The target is the GTP-dependent dephospho-CoA kinase from Methanonatronarchaeia, possibly a single domain of it.

Target sequence: MTYRLKKELRPKLKKPLGRLYEDGEKSVKEVLDEKGSSKLATVGDVTTHNLLKQDVNPDLAIVDGRVMRKEASEDIKKTIGSWEHSVIAVENPAGHITSELIDAVKEGLDSDSPTLISVDGEEDLAVLPVALYAPEGYIVLYGQPKEGLVSVRVDSDCKNKVKSFMNLMEEI

Starting minibinder sequence: MSVERLLELLREHGDLPLPLIYYRRRYVYKAFREGGLYKLAVARRGPRPEYRVVRAARTLEEFLAAVREVIEEAER

Predicted starting complex, target first:
């Protein structure tokens, strides 16, 4: 099942799924230290790159690869070289959650190896299937444009909010 | 993901210390190294995919060509 975001739903995405930390309020590492020892997913190139530059490796990262490739190649190579991971490649057009992306997310969450999901298209809506399918207690980090970093501890309330939002999307 | 973008990813990860998996339509593809060879396996998407190796090559360039052929044939 592939989901497509209707134009009128975009304002609802401005509400963070978890705690919003404003730019400069805390580093990614400080946020994770407060959360304890938990499995970690990142969604978005900037969030993932910042985590890796602070020597924190996610269990799952979802990126389109453009920011990491656009940064200096030396920084990208060092970051990738310090993080051993498998790769899952998938297409996801803007405003969609494709069935391929959902399968990739489920595979990455179930994997015993750290996993990078490389998205051809846009990855921002991937936070929804990650939160929906991750075990309770998982930490999901993503950037809220121009506002900061959002940290989500996955619980039943989070999953219910995500289910409700995805039920409003167009199924195609 | 276009085949071209997939081939770029394979070049970037050409050592394949861990497999690269590609979800496309009805199929899932797995690229990996075994016995000094690059190998491509294919399965139908599903809860328990049954992979079958369909190509093997000695060099990355031969492998990239084989990957393109397999995916283009599957989508014909």
């Amino acid at each position: 099942m592939t989901y497509r975001l209707k134009k009128e739903l975009r304002p609802k995405l401005k509400k963070p799924l978890g705690r919003l930390y404003e730019d400069g309020e805390k580093s990614v590492k400080e946020v994770l230290d407060e959360k304890g020892s938990s499995k970690l997913a990142t969604v978005g190139d900037v969030t993932t790159h910042n985590l890796l530059k602070q020597d924190v490796n996610p269990d799952l990262a979802i990126v389109d690869g453009r920011v990491m490739r656009k940064e200096a190649s030396e920084d990208i190579k060092k970051t990738i070289g310090s993080w051993e991971h498998s790769v899952i490649a998938v297409e996801n057009p803007a405003g969609h959650i494709t069935s391929e992306l959902i399968d990739a997310v489920k595979e990455g969450l179930d994997s015993d190896s750290p996993t990078l999901i490389s998205v051809d298209g846009e990855e921002d809506l991937a936070v929804l299937p990650v939160a929906l399918y991750a075990p309770e207690g998982y930490i999901v980090l993503y950037g809220q444009p121009k506002e900061g970093l959002v940290s989500v501890r996955v619980d039943s309330d989070c999953k219910n909010k995500v289910k409700s939002f995805m039920n409003l999307m167009e199924e195609i | 993901m276009s085949v071209e973008r997939l081939l770029e990813l394979l070049r970037e990860h050409g050592d394949l210390p861990l497999p690269l998996i590609y979800y496309r339509r009805r199929y899932v593809y797995k690229a990996f190294r075994e016995g000094g060879l690059y190998k491509l396996a294919v399965a139908r998407r599903g809860p328990r995919p049954e992979y079958r190796v369909v190509r093997a090559a000695r060099t990355l360039e031969e492998f990239l060509a084989a990957v393109r052929e397999v995916i283009e044939e599957a989508e014909r």

All structures and outcomes here are computed predictions, and none comes from a laboratory measurement.

## Round 1: position 23

The first replacement is Tyr23→Ala, in the binder's first strand. The tyrosine rests against the target's Ile88, Glu100, Asp103 and Ala104, and its backbone hydrogen-bonds to that of Ala89.

This is expected to hurt badly, so the starting design remains the template, the best design so far. Alanine keeps the backbone bond but loses the side-chain packing, probably leaving a hollow between the target's strand and helix.

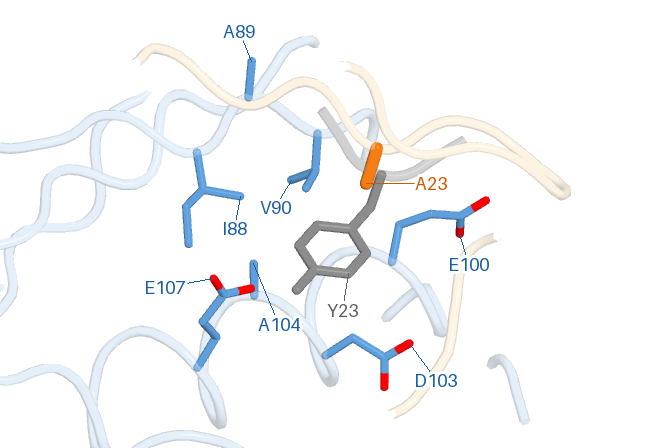
Tyr23→Ala near target Ile88, Glu100, Asp103 and Ala104, with the old side chain gray, the new one orange and target residues blue. These views use one predicted model apiece and draw its polar contacts as dashes; a bond that most other predictions lack is treated as absent in the text.

## Round 2: positions 5 and 12

Arg5→Ile and Glu12→Ser both alter the binder's first helix. Arg5 lies against the target's Asp120, close to the like-charged Arg69, which Glu12 only grazes.

The pair is expected to hurt and is dropped. Ile5 still meets Asp120, Ser12 brushes target Met68, and binder Arg24 loses its salt bridge to Glu91. Removing a likely repulsion brings no net gain, and the contacts do not clearly say why.

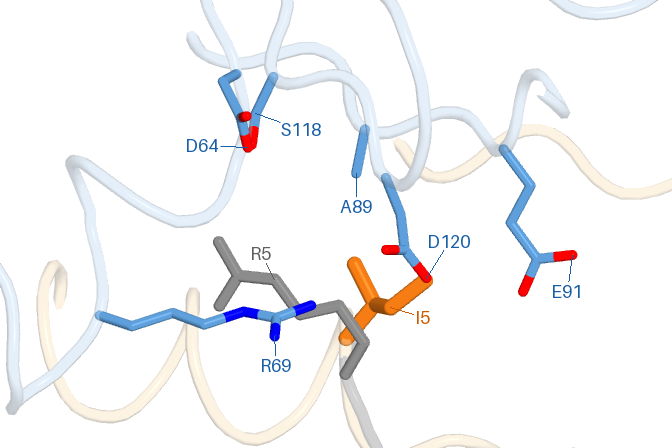
Arg5→Ile beside target Arg69 and Asp120.

## Round 3: positions 24 and 25

Arg24→His comes with Arg25→Glu. At the end of the binder's first strand, Arg24 forms a salt bridge with target Glu91, while Arg25, in the following loop, hydrogen-bonds through its backbone to Glu100.

Together they are expected to hurt greatly, and neither is kept. Both new residues merely skim Glu100, and the first helix shifts its contacts. Trading two positive charges for a mostly neutral residue and an acid probably suits this acidic patch poorly.

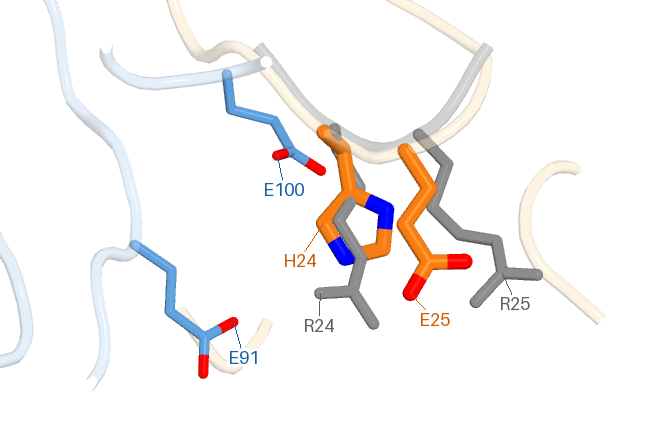
Arg24→His and Arg25→Glu with target Glu91 and Glu100.

## Round 4: positions 2, 8, 19 and 45

This round combines Ser2→Val, Glu8→Gln, Pro19→Thr and Arg45→Asp. The first three have only glancing contact with the target. Arg45, in a loop, hydrogen-bonds to target Ser99 and forms salt bridges with Glu100 and Asp103.

The set is expected to hurt severely, leaving the template as it was. Val2 gains packing on Glu91 and Thr19 bonds to Ser86 and Val87, but Asp45 loses the arginine's interactions and puts a negative charge beside Asp103. That reversal is the likeliest cause, though it is not isolated.

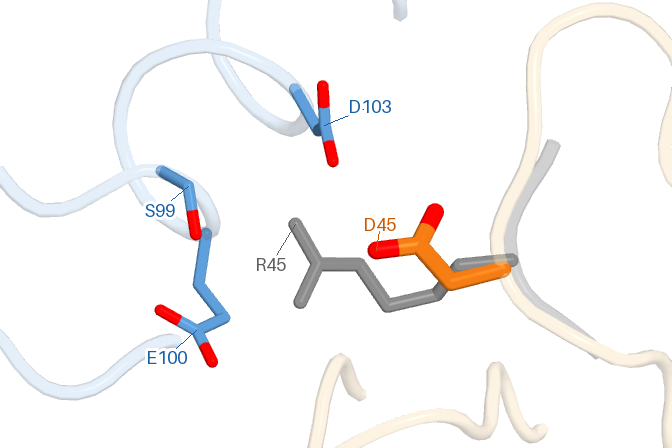
Arg45→Asp beside target Ser99, Glu100 and Asp103.

## Round 5: position 23

Tyr23→Phe removes only the hydroxyl from the binder ring that lies on target Ile88, Glu100, Asp103 and Ala104.

The replacement is expected to help and enters the template. Phenylalanine keeps those contacts and the Ala89 backbone bond, and also reaches Glu107. The site seems to reward nonpolar bulk, perhaps because Ile88, Ala104 and the carbon stems of the acids offer a hydroxyl little.

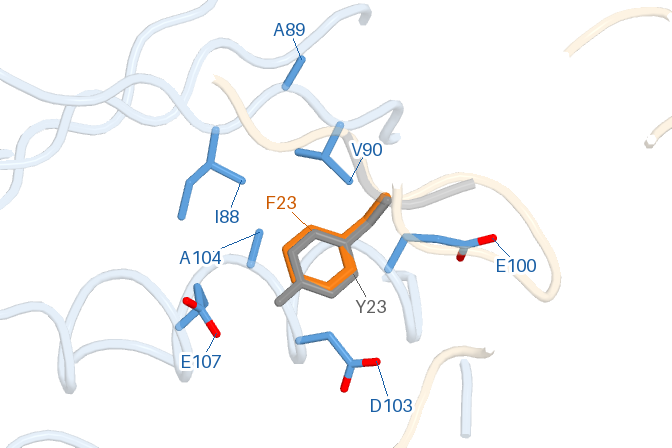
Tyr23→Phe among target Ile88, Glu100, Asp103, Ala104 and Glu107.

## Round 6: positions 13, 17, 18 and 23

His13→Tyr, Pro17→Arg, Leu18→Gln and Phe23→Met arrive together. His13, in the binder's first helix, touches target Val87. In the next loop, Pro17 has no lasting contact and Leu18 lies on His85 and Ser86. Phe23 sits between Ile88 and the target's helix.

This combination is expected to help, and all four carry forward. Tyr13 adds packing and a hydrogen bond with His85, Gln18 bonds to Glu84, and Arg17 finds no steady partner. Met23 retains most of the ring's contacts. Better coverage around His85 may outweigh the salt bridges lost from binder Arg24 to Glu91 and Arg45 to Glu100, but no single replacement can be credited.

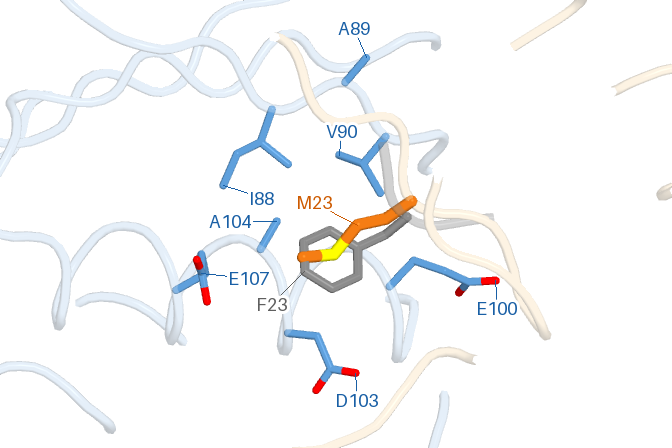
Phe23→Met among target Ile88, Asp103, Ala104 and Glu107.

## Round 7: positions 12 and 18

Glu12→Leu is paired with Gln18→Leu. Binder Glu12 scarcely reaches target Arg69, while Gln18 bonds to Glu84 and lies against His85 and Ser86.

The two are expected to help and become part of the template. Leu12 settles on target Met68, a plausible hydrophobic gain. Leu18 keeps the packing but gives up the bond to Glu84, which now forms a salt bridge with binder Arg17. Binder Glu8 also bonds to the Lys70 backbone. Either replacement could be responsible.

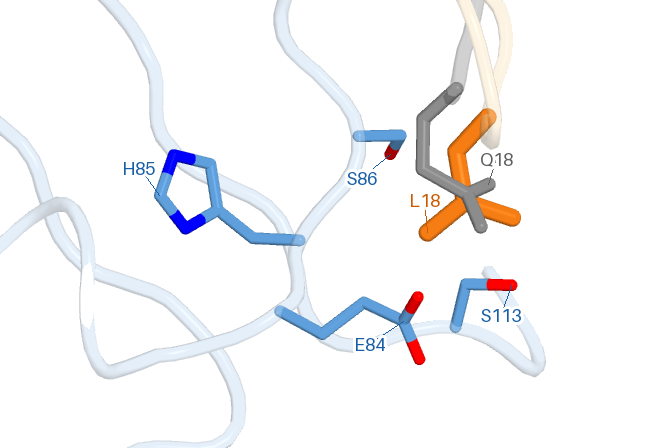
Gln18→Leu beside target Glu84, His85 and Ser86.

## Round 8: position 25

Arg25→Leu changes the binder loop residue whose backbone bonds to target Glu100.

Little difference is expected, and the template keeps arginine. Leucine packs against Glu100 in place of that bond, and binder Arg24 loses its hold on Glu91. A positive charge at 25 appears dispensable.

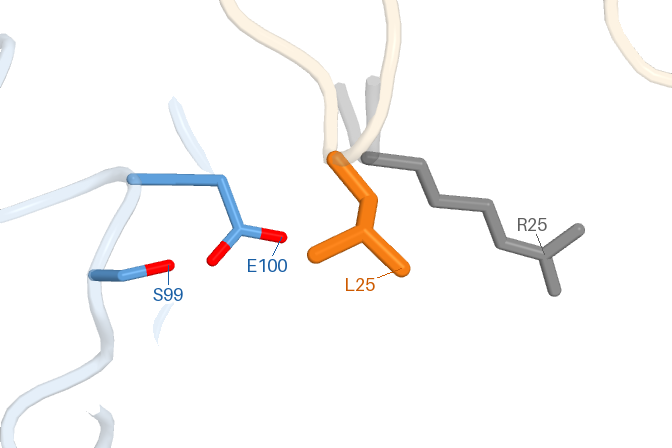
Arg25→Leu near target Ser99 and Glu100.

## Round 9: positions 13 and 18

The replacements are Tyr13→Met and Leu18→Ile. Binder Tyr13 now spans target Met68, His85 and Val87 and hydrogen-bonds to His85, while Leu18 covers His85 and Ser86.

They are expected to hurt and are set aside. Ile18 touches the same residues as leucine, but Met13 retains only Val87. Losing the broad ring and its hydroxyl is the more likely cause, although isoleucine's branching may contribute.

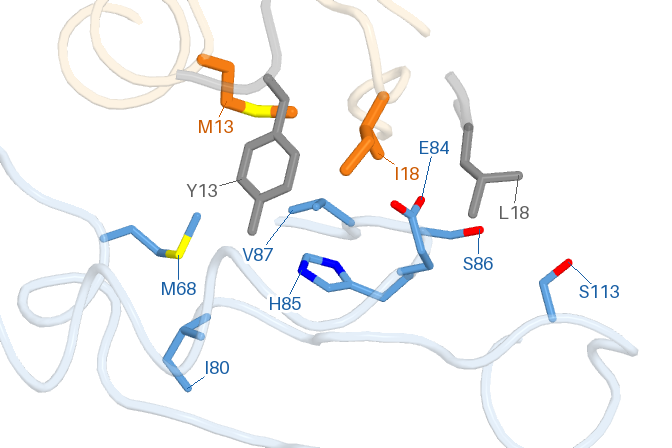
Tyr13→Met and Leu18→Ile with target Met68, His85, Ser86 and Val87.

## Round 10: position 8

Glu8→Ala trims a binder helix residue that bonds to the backbone of target Lys70 and sits near the like-charged Glu71.

It is expected neither to help nor to hurt, so Glu8 stays. Alanine makes no lasting contact. The lost bond and the relieved repulsion may cancel, or both may be minor.

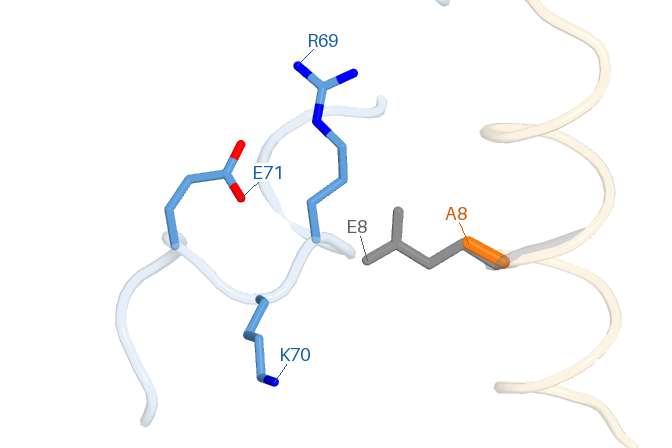
Glu8→Ala near target Arg69, Lys70 and Glu71.

## Round 11: positions 12, 15, 17 and 23

This round makes Leu12→Glu, Asp15→Ser, Arg17→Pro and Met23→Tyr. Binder Leu12 lies on target Met68, Asp15 has no steady partner, and Arg17 pairs with Glu84. Met23 contacts Ile88 and the helix from Glu100 to Glu107.

The group is expected to hurt heavily and is discarded. Glu12 puts a charge against Met68, Ser15 stays out of contact, Pro17 forfeits the salt bridge, and Tyr23 misses Glu107. The penalty may be shared, though the tyrosine's part would agree with round 5.

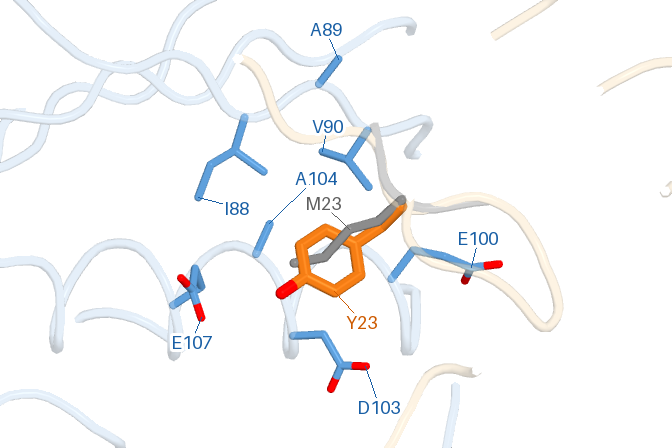
Met23→Tyr among target Ile88, Glu100, Asp103, Ala104 and Glu107.

## Round 12: positions 8 and 25

Glu8→Asp and Arg25→Gln alter the binder residues that bond to target Lys70 and Glu100, respectively.

The expected effect is negligible, and the template stands. Asp8 loses steady contact and Gln25 only brushes Glu100. As in rounds 8 and 10, neither bond seems essential.

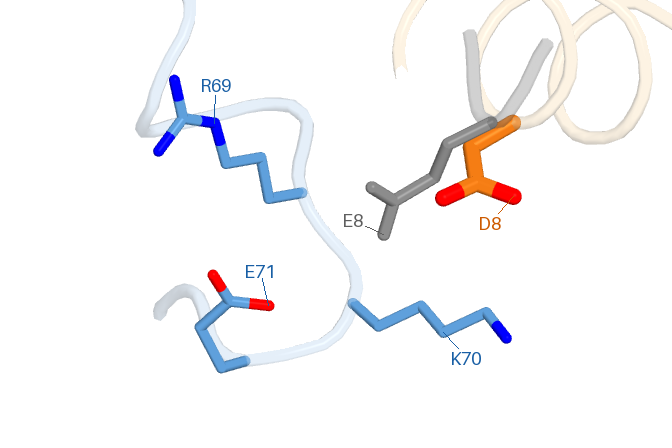
Glu8→Asp near target Arg69, Lys70 and Glu71.

## Round 13: position 45

Arg45→Gln neutralizes the binder residue that bonds to target Ser99, lies against Glu100 and forms a salt bridge with Asp103.

On its own, this is expected to hurt, and arginine is retained. Glutamine still bonds to Ser99 and hydrogen-bonds to Asp103, but loses the salt bridge and the Glu100 packing. Neutral bonds apparently cannot substitute for a long, positive side chain here.

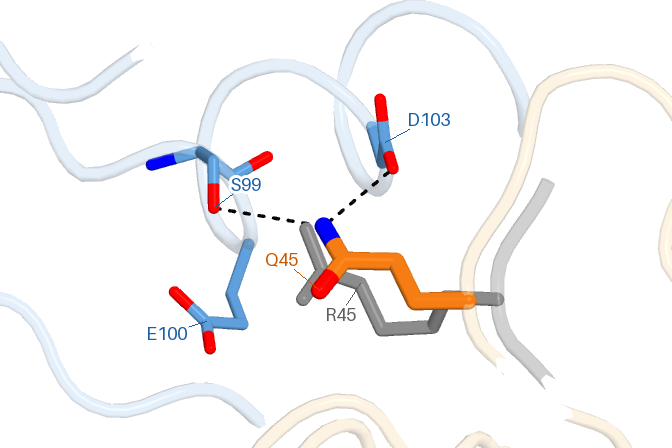
Arg45→Gln beside target Ser99, Glu100 and Asp103.

## Round 14: position 45

Arg45→His puts a ring in place of the binder arginine that engages target Ser99, Glu100 and Asp103.

Histidine is expected to hurt a great deal and is not adopted. It packs on Ser99 and Glu100 and bonds to Asp103, but lacks both the salt bridge and the hydrogen bonds to Ser99. That additional loss may explain why it fares worse than glutamine.

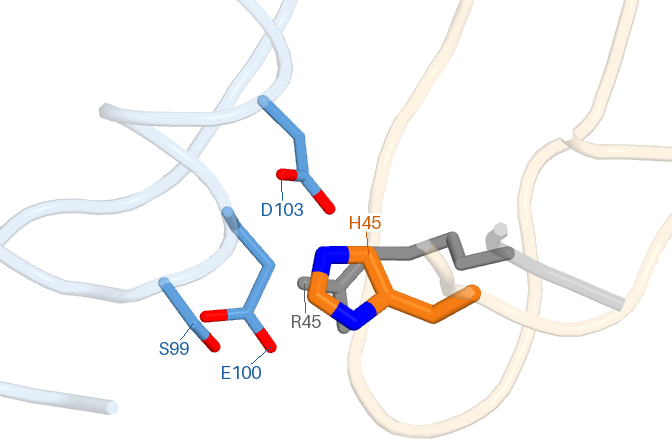
Arg45→His beside target Ser99, Glu100 and Asp103.

## Round 15: positions 24 and 32

Arg24→Lys accompanies Phe32→Tyr. Binder Arg24 packs against target Glu91 and forms a salt bridge with it, while Phe32, in the second strand, has no lasting target contact.

No appreciable change is expected, and the template is unaltered. Lysine reproduces the Glu91 interactions and Tyr32 stays off the interface, so either basic residue seems to serve at 24.

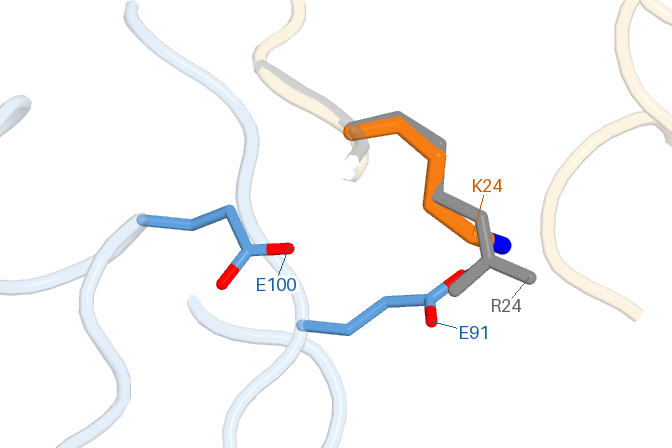
Arg24→Lys with target Glu91 and Glu100.

## The final design and what the target favors

The best design is the template from round 7, carrying Glu12→Leu, His13→Tyr, Pro17→Arg and Tyr23→Met. It is predicted to bind far better than the starting design, with a confidently modelled interface.

Final sequence: MSVERLLELLRLYGDLRLPLIYMRRRYVYKAFREGGLYKLAVARRGPRPEYRVVRAARTLEEFLAAVREVIEEAER

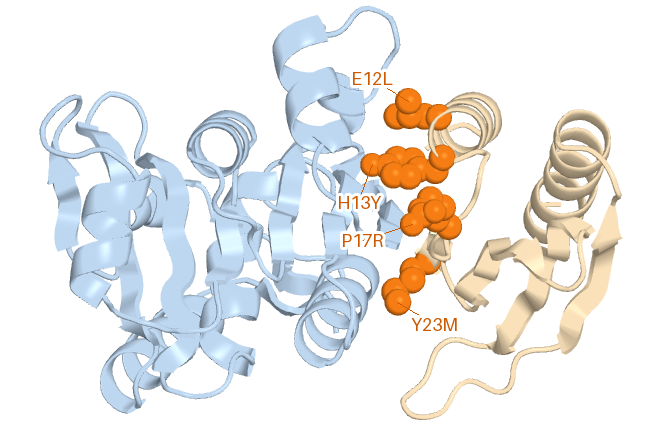
The final complex, with the target pale blue, the binder pale orange and side chains that differ from the start as orange spheres.

The predictions favor a binder whose strand pairs with the target's Val87 and Ala89 through backbone bonds at positions 19, 21 and 23. Position 23 needs a large nonpolar side chain between target Ile88 and Ala104: phenylalanine beats tyrosine, methionine features in the best design, and alanine does very poorly. Position 45 favors arginine, facing target Ser99, Glu100 and Asp103.

With less certainty, since they changed in groups, the predictions also favor binder Leu12 on Met68, Tyr13 across Met68, His85 and Val87, Arg17 near Glu84, and Leu18 on His85 and Ser86. Position 24 accepts arginine or lysine, and positions 8 and 25 tolerate several substitutes. The modelled results argue against shrinking residue 23, removing the positive charge at 45, or placing acids beside the target's Glu100 and Asp103.